A nanobody against a Malvaceae disease resistance protein: notebook on the binding site

The target was a disease resistance protein from the mallow family, Malvaceae, possibly one domain of it. Proteins of this class help plants detect pathogens. The site set a mixed chemical problem. A strand, S117 to I119, offered backbone groups that want hydrogen-bonding partners. Beside it lay two acids, D100 and E104, which favor positive or polar neighbors, and greasy surface at M96, V103, I118 and L120. A binder had to satisfy all three at once.

The binder was a nanobody, which reaches its target mainly through three loops, CDR1, CDR2 and CDR3. Every structure and every effect on binding below was computed, read from how a structure prediction model judged the interface, and none was measured. Residue numbers simply count along each chain as shown, not by an antibody numbering scheme.

Target sequence: MRGPNIVVSTLCNKCLKLGLRAFNGKKMVCSAECFPKLDSLTLLGLFYLEEWKVDEGAMPTLRHLEIENCRKLKMLPDGLRFITTLRYLKIERMPMAFQDKLVEGGEDFYKVQHVPSIILPTVYLSYDP

Starting nanobody, the first working design: QVQLVESGGGLVQAGGSLRLSCAASGSISSFNSVGWYRQAPGKERELVAAIFIGRDKTYYADSVKGRFTISRDNAKNTVYLQMNSLKPEDTAVYYCAARDRSVGERYWGQGTQVTVSS

In silico complex, binder last:
Amino acid sequence: MRGPNIVVSTLCNKCLKLGLRAFNGKKMVCSAECFPKLDSLTLLGLFYLEEWKVDEGAMPTLRHLEIENCRKLKMLPDGLRFITTLRYLKIERMPMAFQDKLVEGGEDFYKVQHVPSIILPTVYLSYDP
Amino acid sequence: QVQLVESGGGLVQAGGSLRLSCAASGSISSFNSVGWYRQAPGKERELVAAIFIGRDKTYYADSVKGRFTISRDNAKNTVYLQMNSLKPEDTAVYYCAARDRSVGERYWGQGTQVTVSS
């Protein structure tokens, strides 16, 4: 468990969900060789998280990433570009500026351009929960 | 499945203009974005211009800023790339691509050749 009040609500052999109060720090670091068998990662409501760093070699089998309601997170980590196994990325209830970085022409697009399926809400749609 | 069909490519002298069209088989309002990419022989496919559906926000690569304009016509479900002041280095196959909003898949057109002679 990382940091105080980490909540791991569901663990299958290959899945990790970090829920509300799971991490209260401002910076999260996934070092090389961390979570070597992880297929699915969900970051949900990490309200204090501002910076997420992923080193090359972290999460080498990751296929599915969801990030929801991490409202202080400013950008995706540069290291996602090394996770060539990633097949699905879903972003929900994130600031507009964060989402704008992930479309074609956005600052963070190069980090995830290899991902076949990327789900982003549009500005046409209401953000009602 | 959505189909994208490019048209408007051809041969043009340097300094000339072309307008590319990307016609969608369905409503373009179902996309997050539509982008124009190009690929010259022996080079990687690169993003040239994009329009964010719903916001009318646009992106241009530095190499085409001020010369190319992306636009759309919702009634015709078509996205355009107006290419002015063309240079030989603009020679490439141009592809349109769109990302579906609901399932997040990206669709590609077949490409249209643009050749700029000096």

The first mutant carried R to Q at position 99, in CDR3. The modeled complex suggested that this swap loosened binding to the target, compared with the working design. R99 had packed against the target's I118. With Q99 the model settled on no placement it trusted, so the new contacts could not be read. Q is shorter than R and uncharged, which probably left it a poorer partner here. The working design stayed as it was.

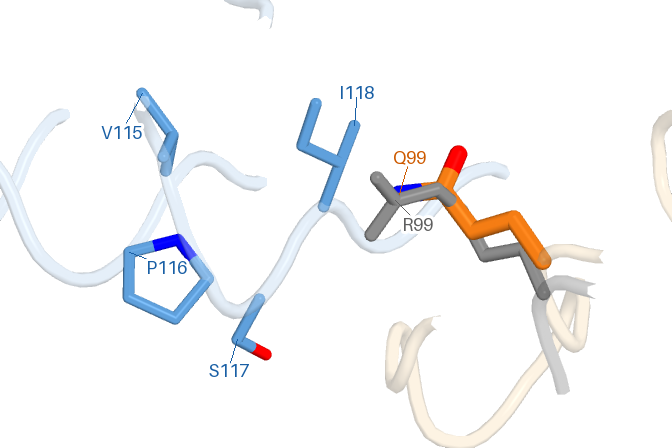
Close-up of R to Q at position 99, with the old side chain gray, the new one orange, and the target's V115, P116, S117 and I118 blue. Each close-up shows one of several predicted models, with close polar atoms joined by dashes; a bond that most other predictions lack is treated as absent in the text.

The next mutant had G to A at position 104, also in CDR3. Its predicted interface score was likely far worse than that of the working design. G104 had paired backbone to backbone with the target's I118, and the model found no reliable pose for A104. The swap adds only a methyl group, so the likely inference is that there was very little room beside the strand. G104 was kept.

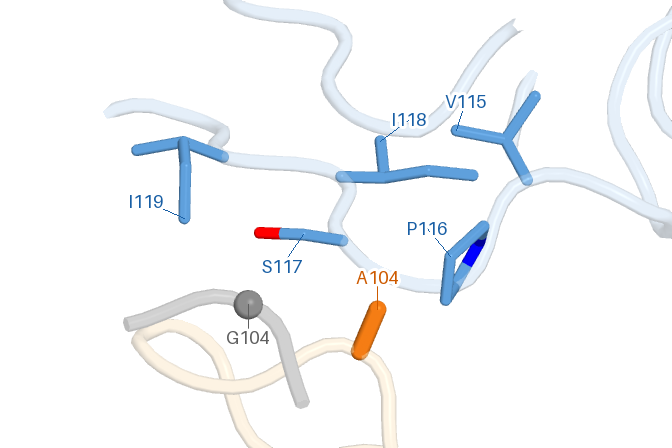
Close-up of G to A at position 104, with the target's V115, P116, S117, I118 and I119.

R to H at position 106, near the end of CDR3, followed. Under this swap the interface was predicted to become neither stronger nor weaker. R106 had formed a salt bridge with the target's E104, and H106 kept a hydrogen bond to that acid. Elsewhere N32 and S33 gained packing on V103, S33 now bonded to the backbone of E104, and K57 lost its salt bridge with D100. A polar partner for E104 was perhaps enough. The swap was not carried forward.

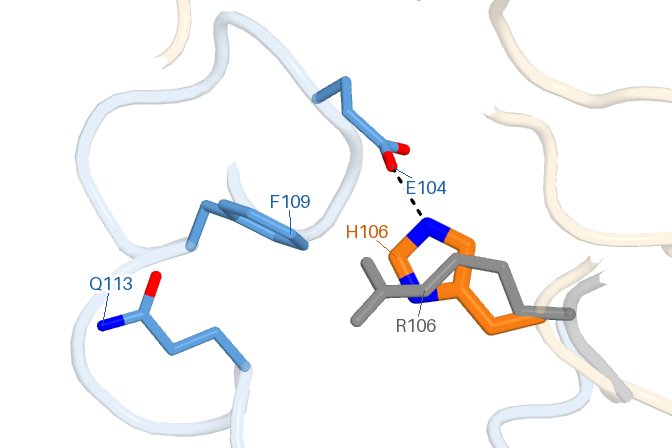
Close-up of R to H at position 106, with the target's E104, F109 and Q113.

Then came I to L at position 53, in CDR2. Tagged with this swap, the binder was predicted to bind the target as before. Neither I53 nor L53 held a steady contact with the target, and the two side chains are equally greasy and the same size, so little change was to be expected. The working design kept I53.

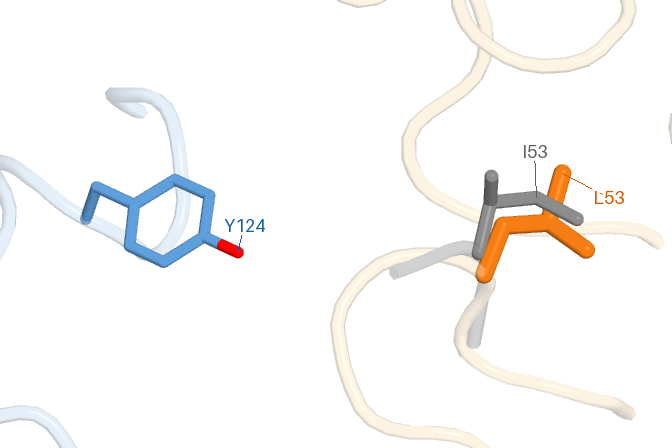
Close-up of I to L at position 53, with the target's Y124.

One mutant combined three swaps: N to L at position 32 in CDR1, and R to L at position 99 and V to I at position 103 in CDR3. The predicted binding call was a loss. N32 had only grazed L120 and T122, R99 had packed on I118, and V103 had used its backbone to bond with S117. No trustworthy pose came back for any of the three. Losing the charge of R99 may have contributed, but the trio cannot be separated. The working design did not change.

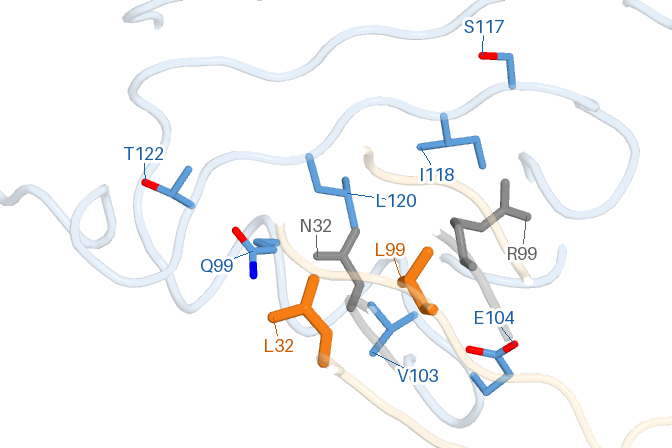
Close-up of R to L at position 99 and N to L at position 32, with the target's Q99, V103, E104, S117, I118, L120 and T122.

Another triple took G to N at position 54 and R to S at position 55, both in CDR2, with V to H at position 103. With these applied, binding was predicted to stay flat. G54 gave up a backbone hydrogen bond to Y124, and N54 only brushed M96 and Q99. R55 had packed on M96 and bridged to D100; S55 kept a hydrogen bond to D100. H103 held the backbone bond to S117. S33 gained packing on V103, and F52 on G105. The gains may have offset the losses. None of the three was adopted.

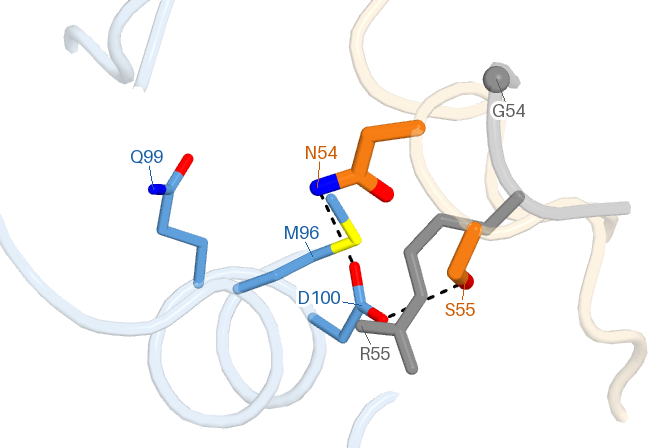
Close-up of R to S at position 55 and G to N at position 54, with the old binder laid onto the new pose and the target's M96, Q99 and D100.

The next mutant joined N to Y at position 32, R to Q at position 55 and Y to L at position 59, the last also in CDR2. The modeled complex suggested that together they loosened binding to the target, relative to the working design. Before the swaps, N32 touched L120 and T122 lightly, R55 held M96 and D100, and Y59 packed on G105. Afterward no placement was dependable. Q55 could no longer offer D100 a positive charge, a plausible cost, though not one this mutant isolates. The working design stood.

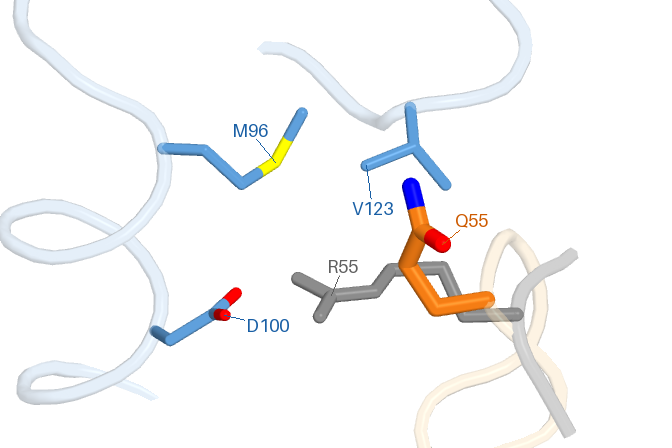
Close-up of R to Q at position 55, with the variant laid onto the earlier design's pose and the target's M96, D100 and V123.

F to N at position 52, in CDR2, was tried alone. Its predicted interface score was likely better than that of the working design. F52 had packed on V103; N52 still did, and added a hydrogen bond to D100. S33 gained packing on V103 and R101 on P121, while K57 lost its salt bridge with D100. A polar side chain probably suited a spot shared by an acid and a greasy residue. N52 was carried forward, giving a new working design.

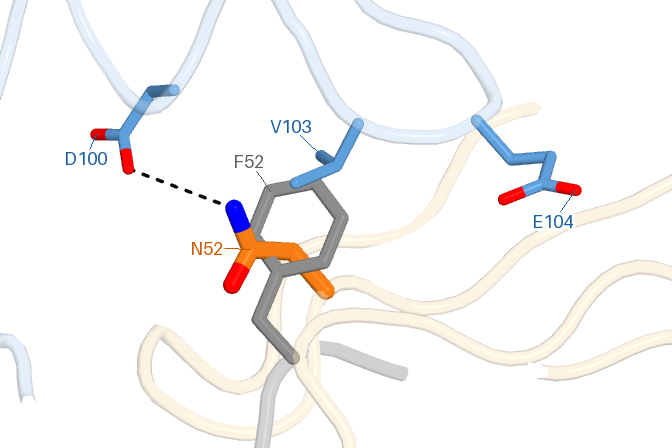
Close-up of F to N at position 52, with the target's D100, V103 and E104.

On that background, one mutant took R to F at position 55, A to K at position 97 and R to V at position 99, the last two in CDR3. Under these swaps the interface was predicted to become much weaker. R55 had held M96 and D100, A97 had only skimmed E104, and R99 had packed on I118 while its side chain bonded to the backbone of P116. The model trusted no pose for the replacements. Two arginines gave way to greasy side chains, a likely burden beside D100 and the strand, but the shares are unknown. All three were dropped.

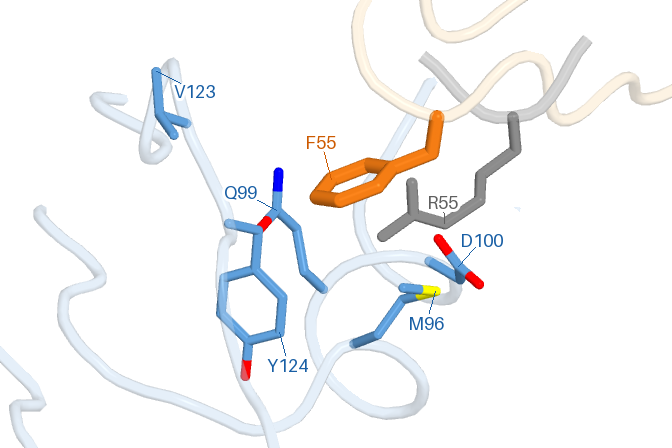
Close-up of R to F at position 55, with the target's M96, Q99, D100, V123 and Y124.

Next came G to V at position 54, V to T at position 103 and E to L at position 105, the last in CDR3. Tagged with all three, the binder was predicted to bind the target more readily. Position 54 had no steady contact before or after. T103 formed a backbone hydrogen bond to S117, where V103 had only grazed the strand. E105 had barely met P116, while L105 packed on S117. R101 lost its packing on P121. Trading a charge for a greasy side chain may have helped, but the gain belongs to the trio. All three entered the working design.

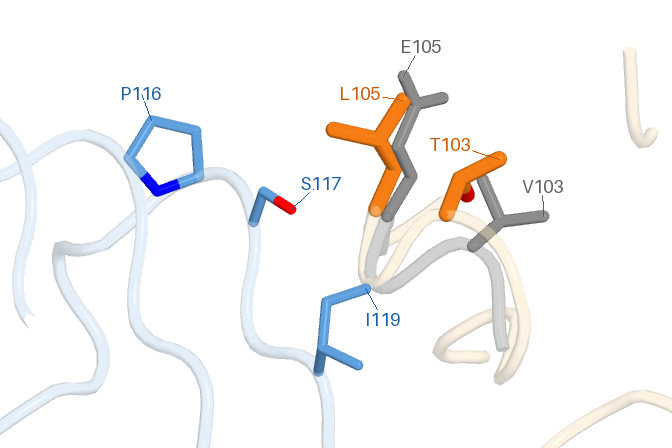
Close-up of V to T at position 103 and E to L at position 105, with the target's P116, S117 and I119.

Position 99 was then changed from R to S. The predicted binding call was a loss. R99 had packed on I118 and bonded through its side chain to the backbone of P116; S99 held no steady contact. Serine is probably too short to replace either interaction. R99 remained.

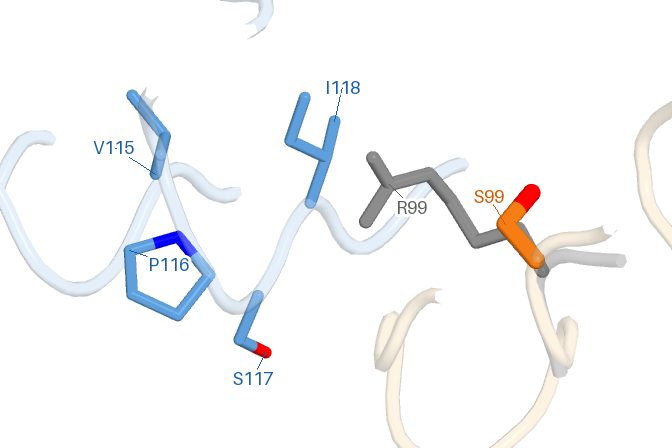
Close-up of R to S at position 99, with the target's V115, P116, S117 and I118.

G to W at position 104 was the next swap. With it applied, binding was predicted to go down sharply. G104 had again been paired through its backbone with I118, and W104 gave no pose the model could stand behind. The bulk of tryptophan was probably too much for a place so close to the strand. The working design kept its glycine.

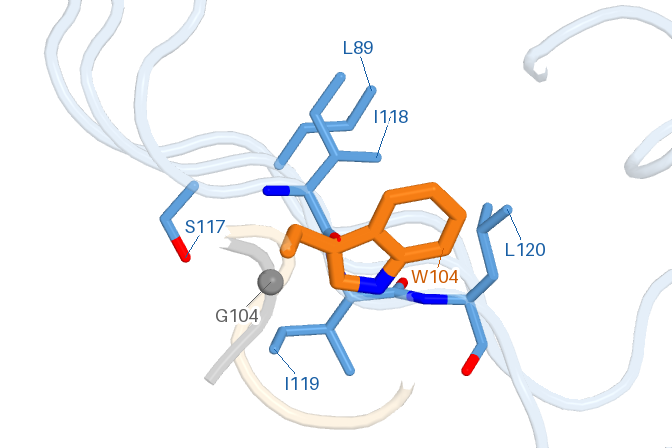
Close-up of G to W at position 104, with the variant laid onto the earlier design's pose and the target's L89, S117, I118, I119 and L120.

S to G at position 102, in CDR3, came next. The modeled complex suggested that this swap did not change binding to the target, against the working design. Both S102 and G102 merely grazed I119, so there was little side-chain contact to lose. Y37, in the framework, stopped packing on E104, with no visible cost. S102 stayed.

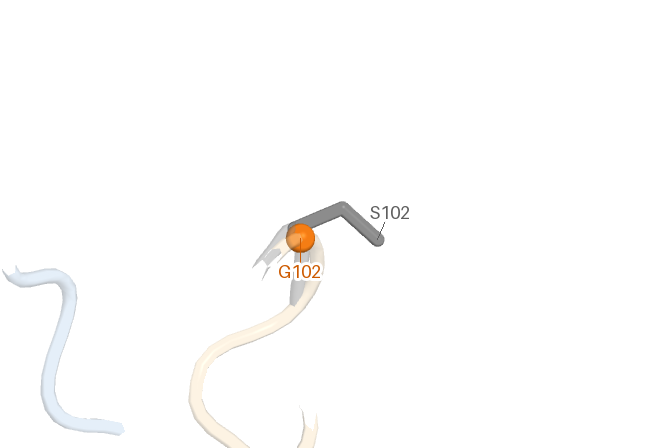
Close-up of S to G at position 102, where no target residue is close enough to be drawn.

At position 103, T was changed to M. The predicted interface score was likely worse than that of the working design. M103 kept the backbone hydrogen bond to S117, but Y37 lost its hydrogen bond and packing with E104, and R55 lost its packing on D100. The contacts do not settle the cause; a longer, greasier side chain may simply have fitted less well. T103 was retained.

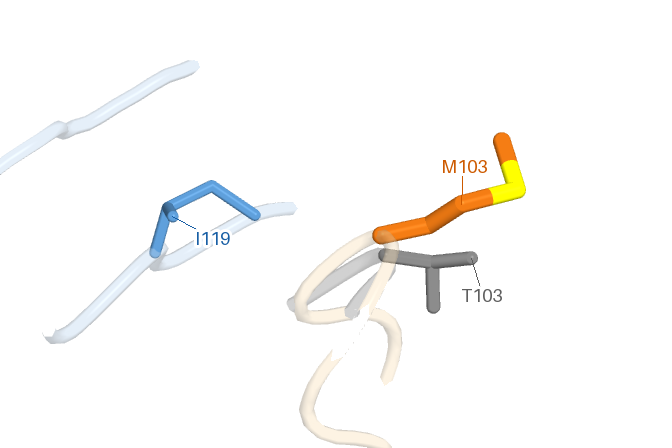
Close-up of T to M at position 103, with the target's I119.

G to N at position 104 followed. Under this swap the interface was predicted to become much weaker. N104 packed on L120 and its side chain bonded to the backbone of P121, but the binder's pose shifted. The backbone pairing with I118 was gone, as were R99's contacts with P116 and I118 and Y37's packing on E104. The new contacts apparently did not repay the old ones. G104 stayed.

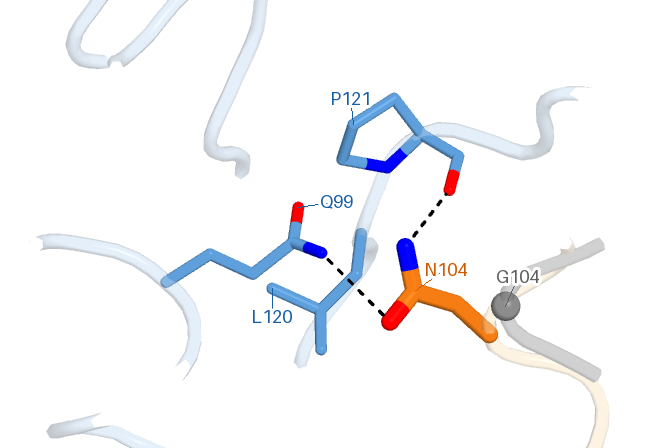
Close-up of G to N at position 104, with the old binder laid onto the new pose and the target's Q99, L120 and P121.

N to Q at position 32, in CDR1, was next. Tagged with it, the binder was predicted to bind the target more readily. N32 had only skimmed I118 and L120, whereas Q32 packed on L120. Y37 lost its hydrogen bond and packing with E104, and R106 its salt bridge there. Q is one carbon longer than N, which probably helped it reach L120. Q32 was carried forward as part of a new working design.

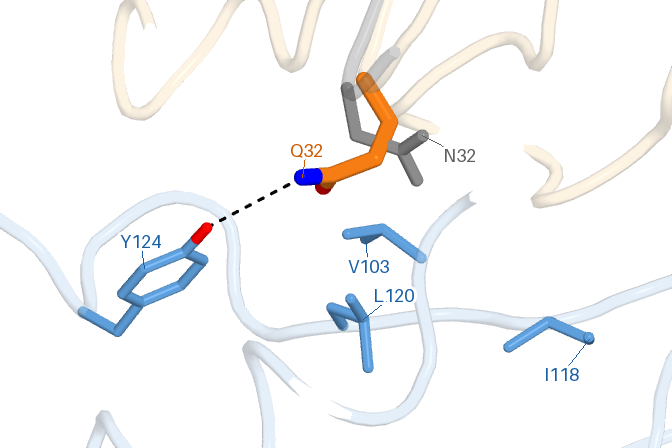
Close-up of N to Q at position 32, with the target's V103, I118, L120 and Y124.

A triple mutant then took N to V at position 52, G to Q at position 104 and L to P at position 105. The predicted binding call was a large loss. N52 had been lightly touching D100 and V103, G104 was paired with I118, and L105 packed on S117. None of the replacements had a reliable pose. Side-chain bulk at position 104 may again have been costly, though the other two swaps could share the blame. The working design was unchanged.

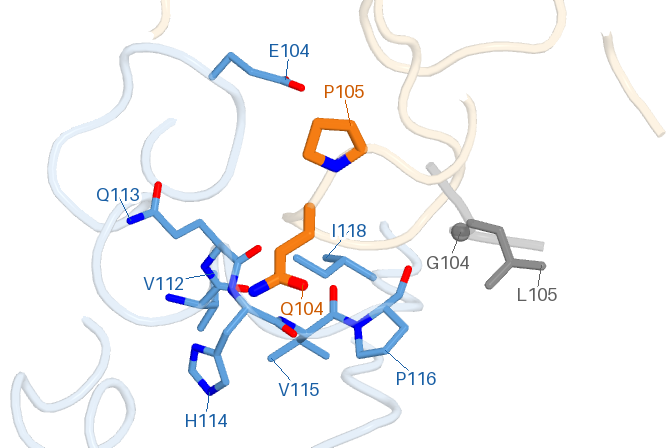
Close-up of G to Q at position 104 and L to P at position 105, with the variant laid onto the earlier design's pose and the target's E104, V112, Q113, H114, V115, P116 and I118.

Another triple had R to Q at position 55, S to M at position 102 and G to F at position 104. With these applied, binding was predicted to go down sharply. R55 had packed on M96 and bridged to D100, S102 had brushed I119, and G104 had held I118. The model had no confidence in where the new side chains went. Lost charge at 55 and added bulk at 104 are both plausible causes, but they were not separated. None was kept.

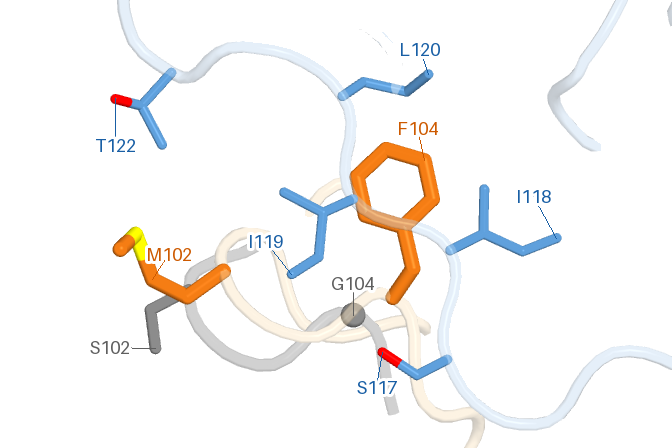
Close-up of G to F at position 104 and S to M at position 102, with the variant laid onto the earlier design's pose and the target's S117, I118, I119, L120 and T122.

That was the last mutant, so the best design overall was the one that gained Q32. It differs from the start by Q32, N52, V54, T103 and L105, and was predicted to bind far better than the start, with a confidently modeled interface. In that model V54 packed on Y124, and R106 bonded through its side chain to the backbone of Q113.

Final nanobody: QVQLVESGGGLVQAGGSLRLSCAASGSISSFQSVGWYRQAPGKERELVAAINIVRDKTYYADSVKGRFTISRDNAKNTVYLQMNSLKPEDTAVYYCAARDRSTGLRYWGQGTQVTVSS

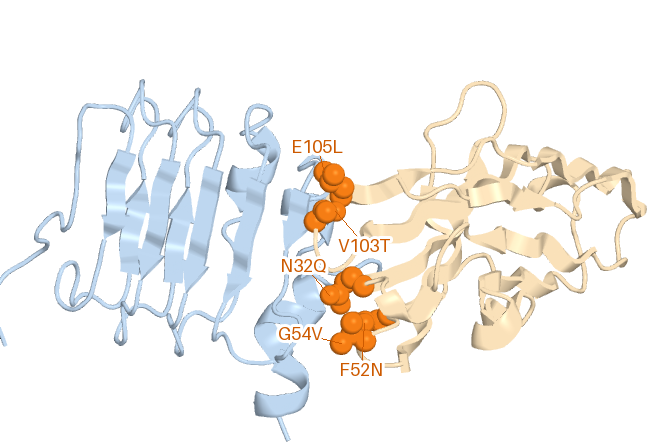
The whole final complex, with the target pale blue, the binder pale orange, and the side chains that differ from the start shown as orange spheres.

Taken together, the predictions favor a binder that lines CDR3 up with the target's strand. Position 104 should stay glycine: A, W and N each cost a great deal alone, and Q and F appeared only in mutants that fell just as far. Position 99 calls for arginine, long enough to pack on I118 and polar enough to bond with the backbone of P116. Q and S were each worse there alone, and L and V appeared only in losing combinations.

Position 103 contributes through its backbone bond to S117. T arrived with a gain shared by two other swaps, while M alone was worse even with that bond intact. L at 105 came in the same winning trio, so its own worth is likely but unproven.

Around the acids, polar or positive side chains look best. N at 52 beat F in a direct comparison. R at 55 pairs with D100; S was tolerated there in one combination, while Q and F appeared only in losing ones. At 106, H did as well as R. At 32, Q was favored over N, probably for its reach to L120.

Positions 53 and 102 tolerated the single swaps tried, so they offer little leverage. The main things to avoid are any side chain at 104 and a shortened or uncharged replacement for R99.